Nanobody changes against an Actinomycetaceae HD domain-containing protein

A tryptophan set in a helix is the landmark of this site on the target, an HD domain-containing protein from Actinomycetaceae. The site also takes in a basic stretch of helix and an acidic loop. All structures and binding effects described here come from computation, and none is an experimental result.

Target sequence: MMVSAHEAFEPALEFVRRHLLSDERVVDGKTVSASSRRYRFEHSLRVARIGRLVAQGEGLDEHLLALGCLLHDVGKFDAQRPVDHGRAGALSANDFLQELGLADSQRLEIVQGIAMHTDDLWNPRPDDEGTCCDSTGRPYLVFDHEPSVLAQSIGDCDNIDRFGAYRVADTLKYVKFLELSTDQQRSWLSSYQTKLDRLWEQECSTATATRLWREAVDVQRAFFGRLATEVTA

Starting nanobody: EVQLLESGGGLVQPGGSLRLSCAASGRTSDIDSMAWFRQAPGKERELVSEIDSDGRRLYADSVKGRFTISRDNSKNTLYLQMNSLKPEDTAVYYCNAEVMRRVGLREYWGQGTLVTVSS

Here is the predicted structure of the unmutated complex.
């Protein structure tokens, strides 16, 4: 029996929950931490909500985009190289959606978007050792057509979630900002503000996603702009 | 995509020197900034030094004046010259690159090289 993208969402949610939250998830012989798994699951939910907003603004298939967004990180812990987790996730999502009975054209459209979301390459390139397969030796999917706007939007929605307010806290922790000297803080802030301006100028695949992207980056620009004035005063 | 490979780690006595290298391959023209991080046993990974696309350099207070970061863009190689090494510098050192994508940034990491400072 065929299922619609709308009908597929709840089974996909359970599939993602099991793949990301189960203690059975092991990478290179180690259980992935509970906090990392919870973050990934909650991130997937937020990206699906962003996908609905983009689809509504662009007249895209809302249920299909939300479904692809929900599934985009299901392979997060299955790839040897982190950049390949989209390709690993595409393998898992493809199997799941095929068994669920989603129409082949819809399945292939979002699976291509999942595969490419990490680096905009929908066909794998071998690593220096010639590897184009997941951690179990399973070859990654190959596509013979250009991705649709919907497929490209999956990566846009992921980036919108990753580059907003949460990233402020993550960035400050990562550089240990409070342990820097005042001169180093000023120099880093100047460099980072330039980087944020360059990020702001980027354009997503749709006007709606570009607006949401710029809104997310503007939260960071406002924070770091103000912080820069406080450090120099 | 970008691959990073560190080298130059090893065992050295206190007061000694080492030079770490990180060779970048793949789509290296999109690299925006590069950095060295380190992780000592039982500790969180920490930033050691960063060099941005304009050549501006950042150093953690613990290494300032002793370490020098540099980048050779023609060879796509990042260096860390480590002088006056101390036992507290013992760690696995990781190369990091931030790549400017069509939209957003993506970080790439090397597998790390071990530096041991011990008498």
């Amino acid at each position: 029996m065929m299922v619609s993208a709308h009908e597929a969402f709840e089974p996909a949610l359970e599939f993602v929950r099991r793949h990301l939250l189960s203690d059975e998830r092991v990478v290179d012989g180690k259980t992935v931490s509970a906090s990392s798994r919870r973050y990934r699951f909650e991130h997937s939910l937020r990206v699906a909500r962003i996908g609905r907003l983009v689809a509504q603004g662009e007249g895209l298939d809302e249920h299909l985009l939300a479904l692809g967004c929900l599934l985009h990180d299901v392979g997060k812990f299955d790839a040897q190289r982190p950049v390949d987790h989209g390709r690993a996730g595409a393998l898992s999502a493809n199997d799941f959606l095929q068994e669920l009975g989603l129409a082949d054209s819809q399945r292939l459209e979002i699976v291509q978007g999942i595969a490419m979301h990490t680096d905009d390459l929908w066909n794998p390139r071998p690593d220096d050792e010639g590897t184009c397969c997941d951690s179990t030796g399973r070859p990654y999917l190959v596509f013979d057509h250009e991705p649709s706007v919907l497929a490209q939007s999956i990566g846009d929605c992921d980036n919108i979630d990753r580059f907003g307010a949460y990233r402020v806290a993550d960035t400050l922790k990562y550089v240990k900002f409070l342990e820097l000297s005042t001169d180093q803080q000023r120099s880093w802030l100047s460099s980072y503000q330039t980087k944020l301006d360059r990020l702001w100028e980027q354009e997503c695949s749709t006007a709606t996603a570009t607006r949401l992207w710029r809104e997310a980056v503007d939260v960071q620009r406002a924070f770091f702009g103000r912080l820069a004035t406080e450090v120099t005063a | 995509e970008v691959q990073l490979l560190e080298s130059g780690g090893g065992l050295v006595q206190p007061g000694g020197s080492l030079r770490l290298s990180c060779a970048a391959s793949g789509r290296t023209s999109d690299i925006d900034s590069m950095a060295w991080f380190r992780q000592a046993p039982g500790k969180e990974r920490e930033l050691v030094s960063e060099i941005d696309s304009d050549g501006r350099r950042l150093y953690a207070d613990s290494v300032k004046g002793r370490f020098t970061i540099s980048r050779d863009n023609s060879k796509n190689t990042l260096y860390l010259q480590m002088n006056s090494l101390k036992p507290e510098d013992t760690a696995v050192y990781y190369c990091n690159a931030e790549v400017m994508r069509r939209v957003g940034l993506r970080e790439y990491w090397g597998q790390g090289t071990l530096v041991t400072v011990s008498s």

At the start, the binder's CDR2 lies against target Trp188, while CDR3 reaches from target Lys195 and Arg198 to the loop around Asp120. Each mutant is made from the running best and compared with it, and changes carry forward only where stated.

M100F is predicted to improve binding and joins the running best. The CDR3 methionine rests on target Arg198 and Leu199, and phenylalanine keeps both contacts while reaching Lys195. Its broad ring probably suits the surface formed by the leucine and the hydrocarbon stems of the basic residues.

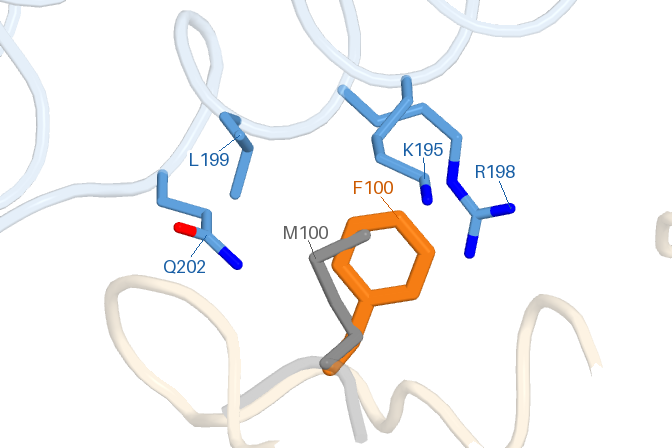
M100F, with the old side chain in gray, the new one in orange, and target Lys195, Arg198, Leu199 and Gln202 in blue. The close-ups each come from a single predicted structure, whose polar contacts are dashed; the discussion ignores those that don't recur across predictions.

L58E, in CDR2, is expected to reduce affinity. Leucine sits against target Leu180 and Trp188, whereas glutamate only grazes Gln184, suggesting that a charge suits this hydrophobic patch poorly. Binder Glu46, Leu47 and Tyr59 also lose contacts, although binder Arg106 gains a salt bridge to target Asp119.

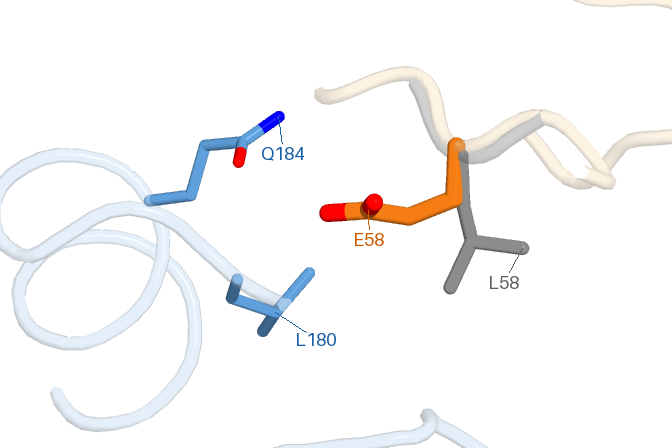
L58E near target Leu180 and Gln184, with the old binder overlaid on the new pose.

L58K comes out far behind in the prediction. The mutant has no reliable modelled pose, but with both charges disfavored, target Leu180 and Trp188 seem to call for a nonpolar partner.

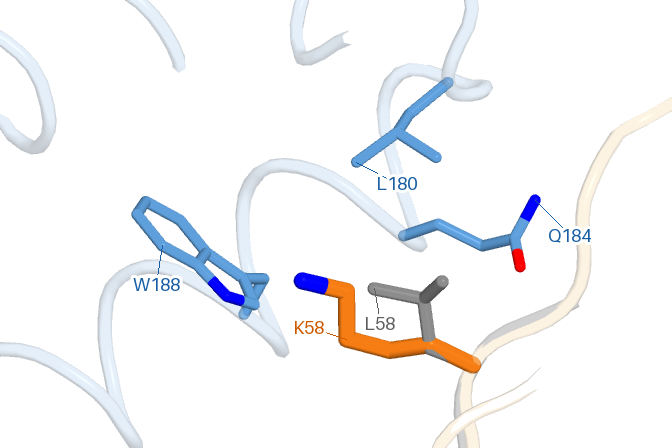
L58K overlaid on the earlier pose, beside target Leu180, Gln184 and Trp188.

F100L is computed to be strongly unfavorable. Leucine gives up the ring's contacts with target Lys195, Arg198 and Leu199 and merely brushes Gln202, while binder Glu98 loses its salt bridge to target Arg167. Hydrophobicity alone appears insufficient without the reach of methionine or phenylalanine.

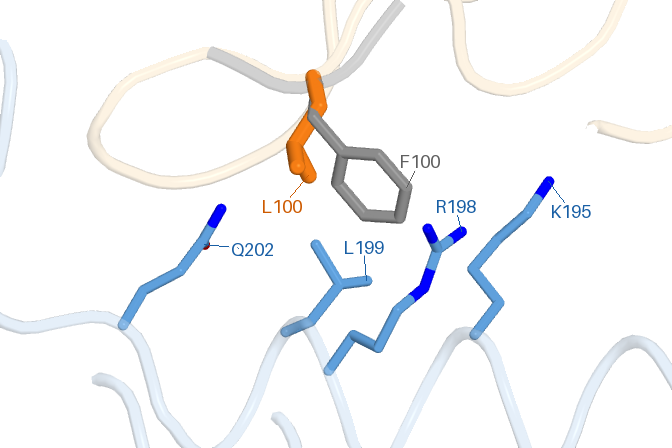
F100L with target Lys195, Arg198, Leu199 and Gln202.

E98Q leaves predicted binding about the same. This CDR3 position trades salt bridges with target Arg167 and Lys195 for a hydrogen bond to Lys195, so the negative charge looks dispensable.

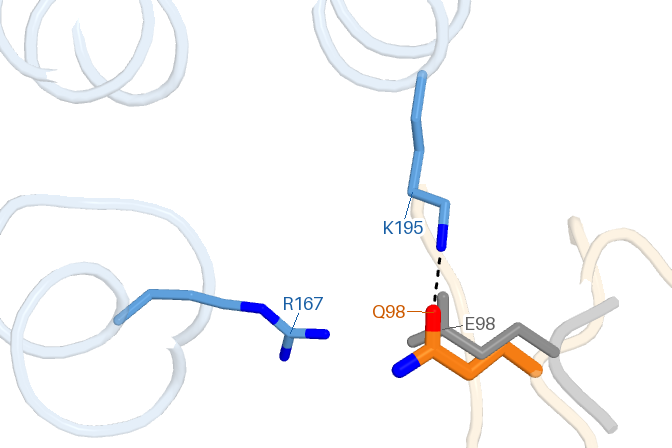
E98Q with target Arg167 and Lys195.

R101T is predicted to impair binding severely. The CDR3 arginine pairs with target Asp120 and hydrogen-bonds to the backbone of His117 and Thr118, despite the nearby positive charge of target Arg162. The mutant cannot be placed with confidence, and a short, neutral threonine presumably cannot supply these links.

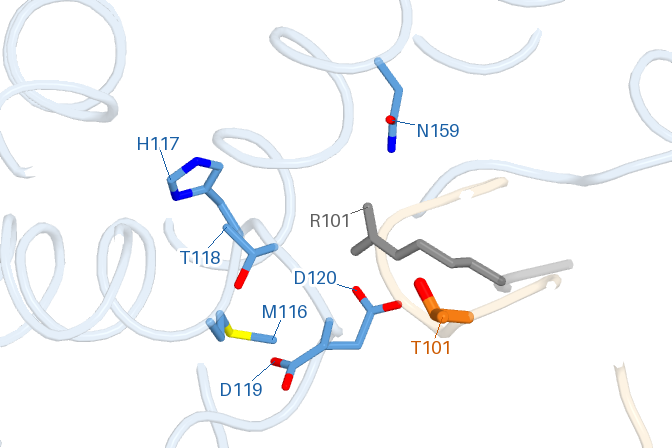
R101T on the earlier pose, with target Met116 through Asp120 and Asn159.

E98D is computed to be roughly neutral. The shorter acid keeps the salt bridge to target Lys195 but not the one to Arg167. Elsewhere, binder Glu1 pairs with target Arg125, and binder Phe100 loses touch with target Lys195.

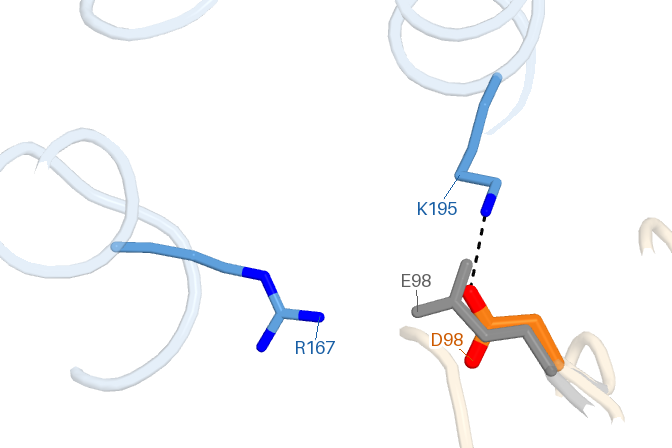
E98D with target Arg167 and Lys195.

V103T underperforms by a wide margin in silico. The CDR3 valine nestles against target Asn159, Cys204 and Trp213, with its backbone hydrogen-bonded to Asn159. No dependable pose emerges for threonine, but since the two are nearly the same size, the likely cost is a hydroxyl where a methyl group fits.

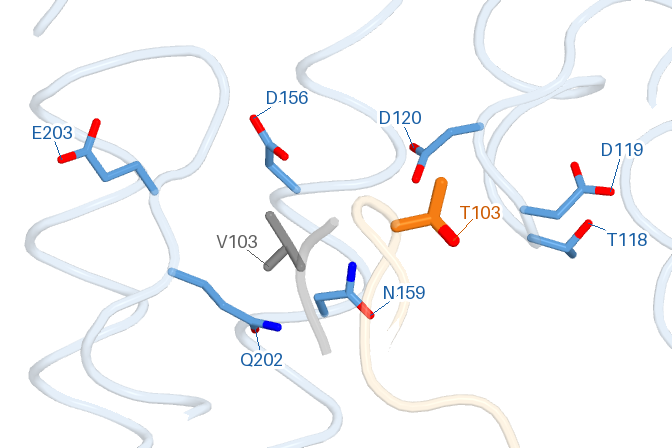
V103T on the earlier pose, with target residues including Asp120, Asp156, Asn159 and Gln202.

R56V is expected to enhance affinity and is carried forward. The CDR2 arginine only skims target Ser187, Ser190 and Ser191, while valine settles on Ser187, perhaps letting the loop sit more snugly. Binder Asp54 gains a hydrogen bond to target Ser191 and binder Leu58 reaches target Val175, though binder Tyr59 and Phe100 lose some contact.

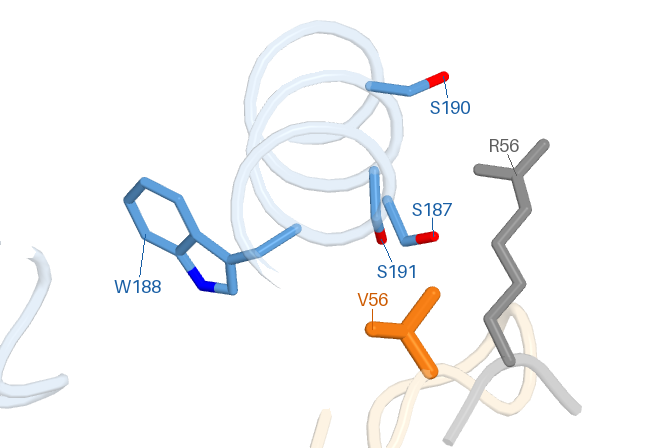
R56V with target Ser187, Trp188, Ser190 and Ser191.

With L105T, the prediction is essentially level. The CDR3 leucine's packing against target Phe163 and Leu199 gives way to a backbone hydrogen bond with Arg162, and binder Phe100 regains target Lys195. These gains may offset the loss.

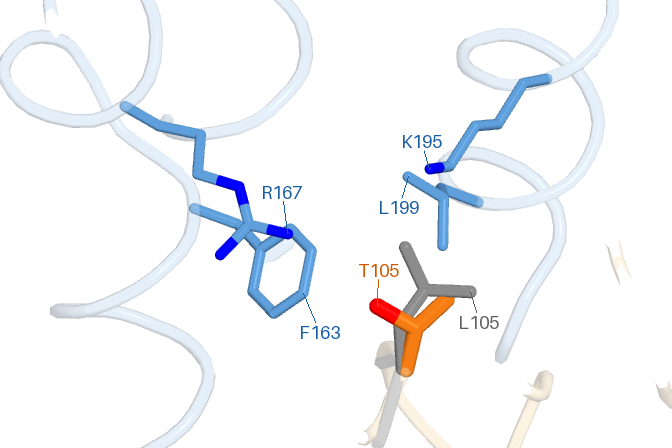
L105T with target Phe163, Arg167, Lys195 and Leu199.

R102K makes little difference to expected affinity. Both residues hydrogen-bond to target Asp120 through the CDR3 backbone, which plausibly explains why the side chains are interchangeable.

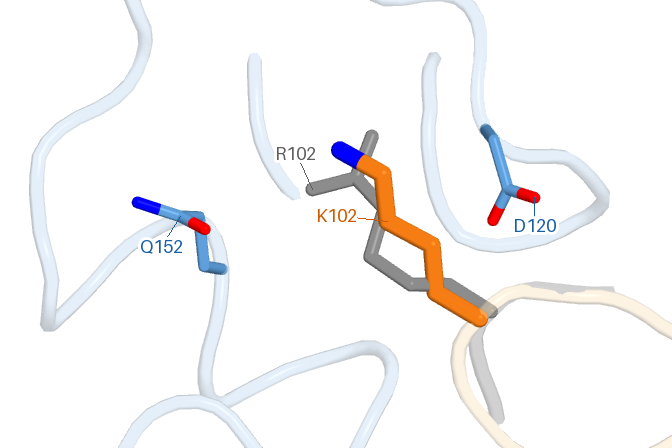
R102K with target Asp120 and Gln152.

F100L, now alongside binder Val56, is predicted to impair binding sharply. Contact with target Arg198 and Leu199 again shrinks to a glancing touch on Gln202, and CDR2 loses its recently gained contacts with target Ser191 and Val175. Val56 apparently cannot make up for the missing ring.

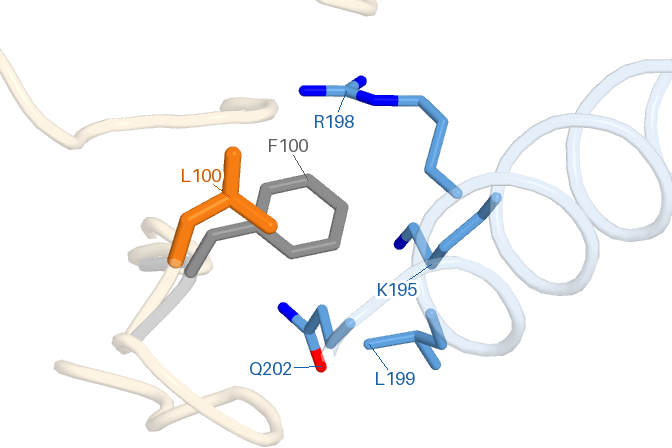
F100L beside target Lys195, Arg198, Leu199 and Gln202.

Y108L performs on a par with the running best in silico. The CDR3 tyrosine leans on target Val83 and leucine finds no lasting partner, so that contact seems minor. Meanwhile, binder Val56 takes over from Leu58 against target Trp188.

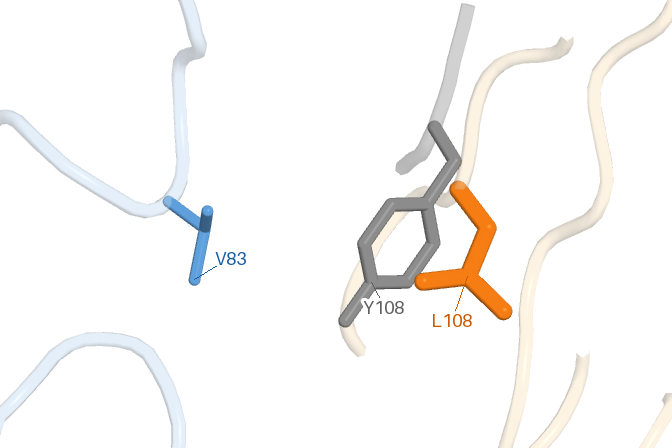
Y108L with target Val83.

Together, E50L, L58M and V103T are computed to be highly unfavorable, with no trustworthy pose. Beforehand, binder Glu50 hardly meets target Tyr174, Val175 and Trp188, while binder Leu58 and Val103 both make hydrophobic contacts. V103T alone could account for the drop, so the effects of the CDR2 changes remain unknown.

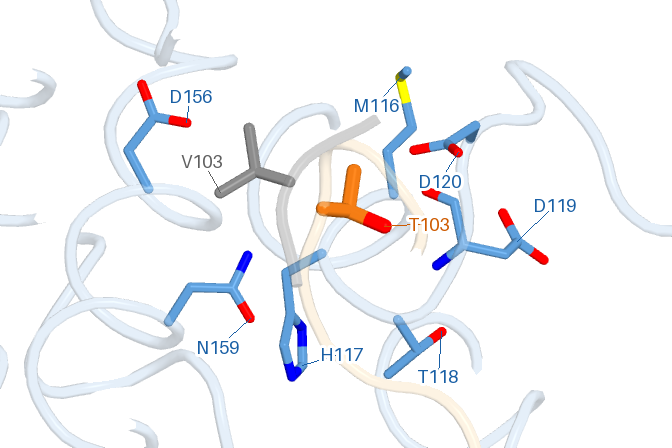
V103T on the earlier pose, with target Met116 through Asp120, Asp156 and Asn159.

L58Y comes out behind in the prediction. Leucine touches target Val175, Leu180 and Trp188, but tyrosine retains only Leu180, and binder Lys64 and Tyr108 lose contacts too. Taken with the charged replacements, this suggests that the patch prefers a moderately sized aliphatic group.

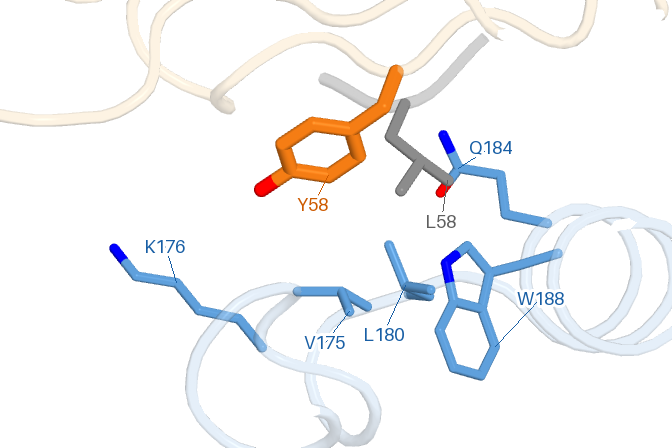
L58Y with target Val175, Lys176, Leu180, Gln184 and Trp188.

The mutant combining D32W, D54G and E98D outperforms the running best in silico and replaces it. In CDR1, tryptophan exchanges a salt bridge with target Lys195 for packing along Ser191, Thr194 and Lys195. Binder Gly54 gives up the hydrogen bond to target Ser191, and binder Asp98 still pairs with target Lys195. Binder Asp30 also gains a salt bridge to target Arg198, and binder Val56 reaches target Trp188. E98D alone was about neutral earlier, which points toward the other changes without separating them.

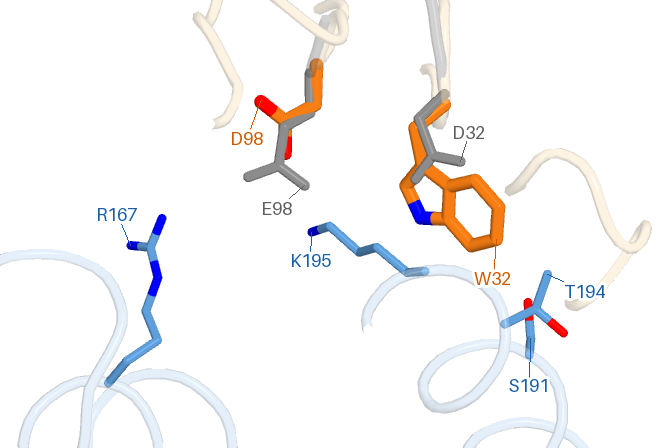
D32W and E98D with target Arg167, Ser191, Thr194 and Lys195.

V56H, V103W and G104W are jointly expected to reduce affinity greatly, and no convincing pose results. They replace small binder residues in close contact: Val56 on target Ser187 and Trp188, Val103 on target Asn159, Cys204 and Trp213, and Gly104, whose backbone bonds to target Gln202. Crowding is a reasonable guess, but no single change can be blamed.

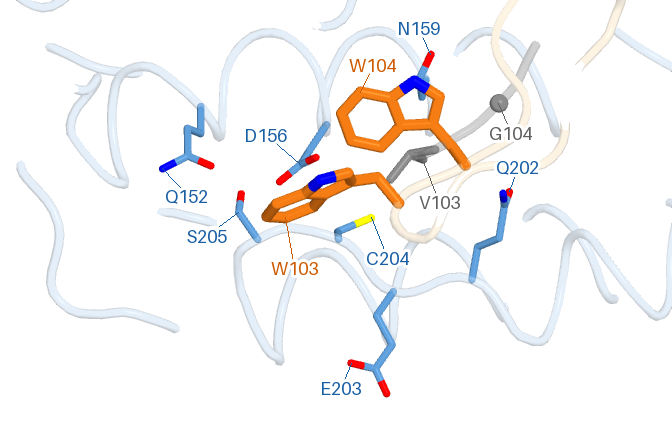
V103W and G104W on the earlier pose, with target Gln152, Asp156, Asn159 and Gln202 through Ser205.

The best design overall carries D32W, D54G, R56V, E98D and M100F. It comes out far ahead of the start in the prediction, with a confidently modelled interface.

Its sequence: EVQLLESGGGLVQPGGSLRLSCAASGRTSDIWSMAWFRQAPGKERELVSEIDSGGVRLYADSVKGRFTISRDNSKNTLYLQMNSLKPEDTAVYYCNADVFRRVGLREYWGQGTLVTVSS

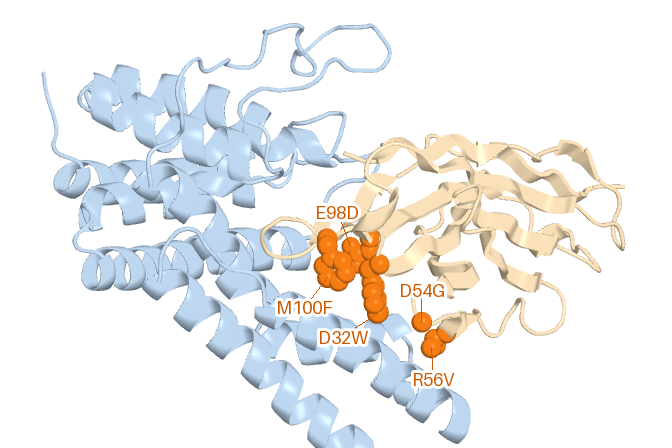
The final complex, with the target in pale blue, the binder in pale orange and side chains that differ from the start as orange spheres.

The predictions favor a binder anchored by CDR3: a broad hydrophobic side chain such as Phe100 over target Arg198 and Leu199, a long, positive Arg101 reaching target Asp120 and the nearby backbone, and a small, nonpolar Val103 against target Cys204 and Trp213. In CDR2 they favor compact aliphatic residues, Val56 and Leu58, around target Trp188. Binder Trp32 and Gly54 are supported only as part of a combination, while binder positions 98, 102, 105 and 108 tolerate the replacements tried. On the binder, the predictions argue against a charge or tyrosine at 58, leucine at 100, threonine at 101 or 103, and enlarging 56, 103 and 104 together.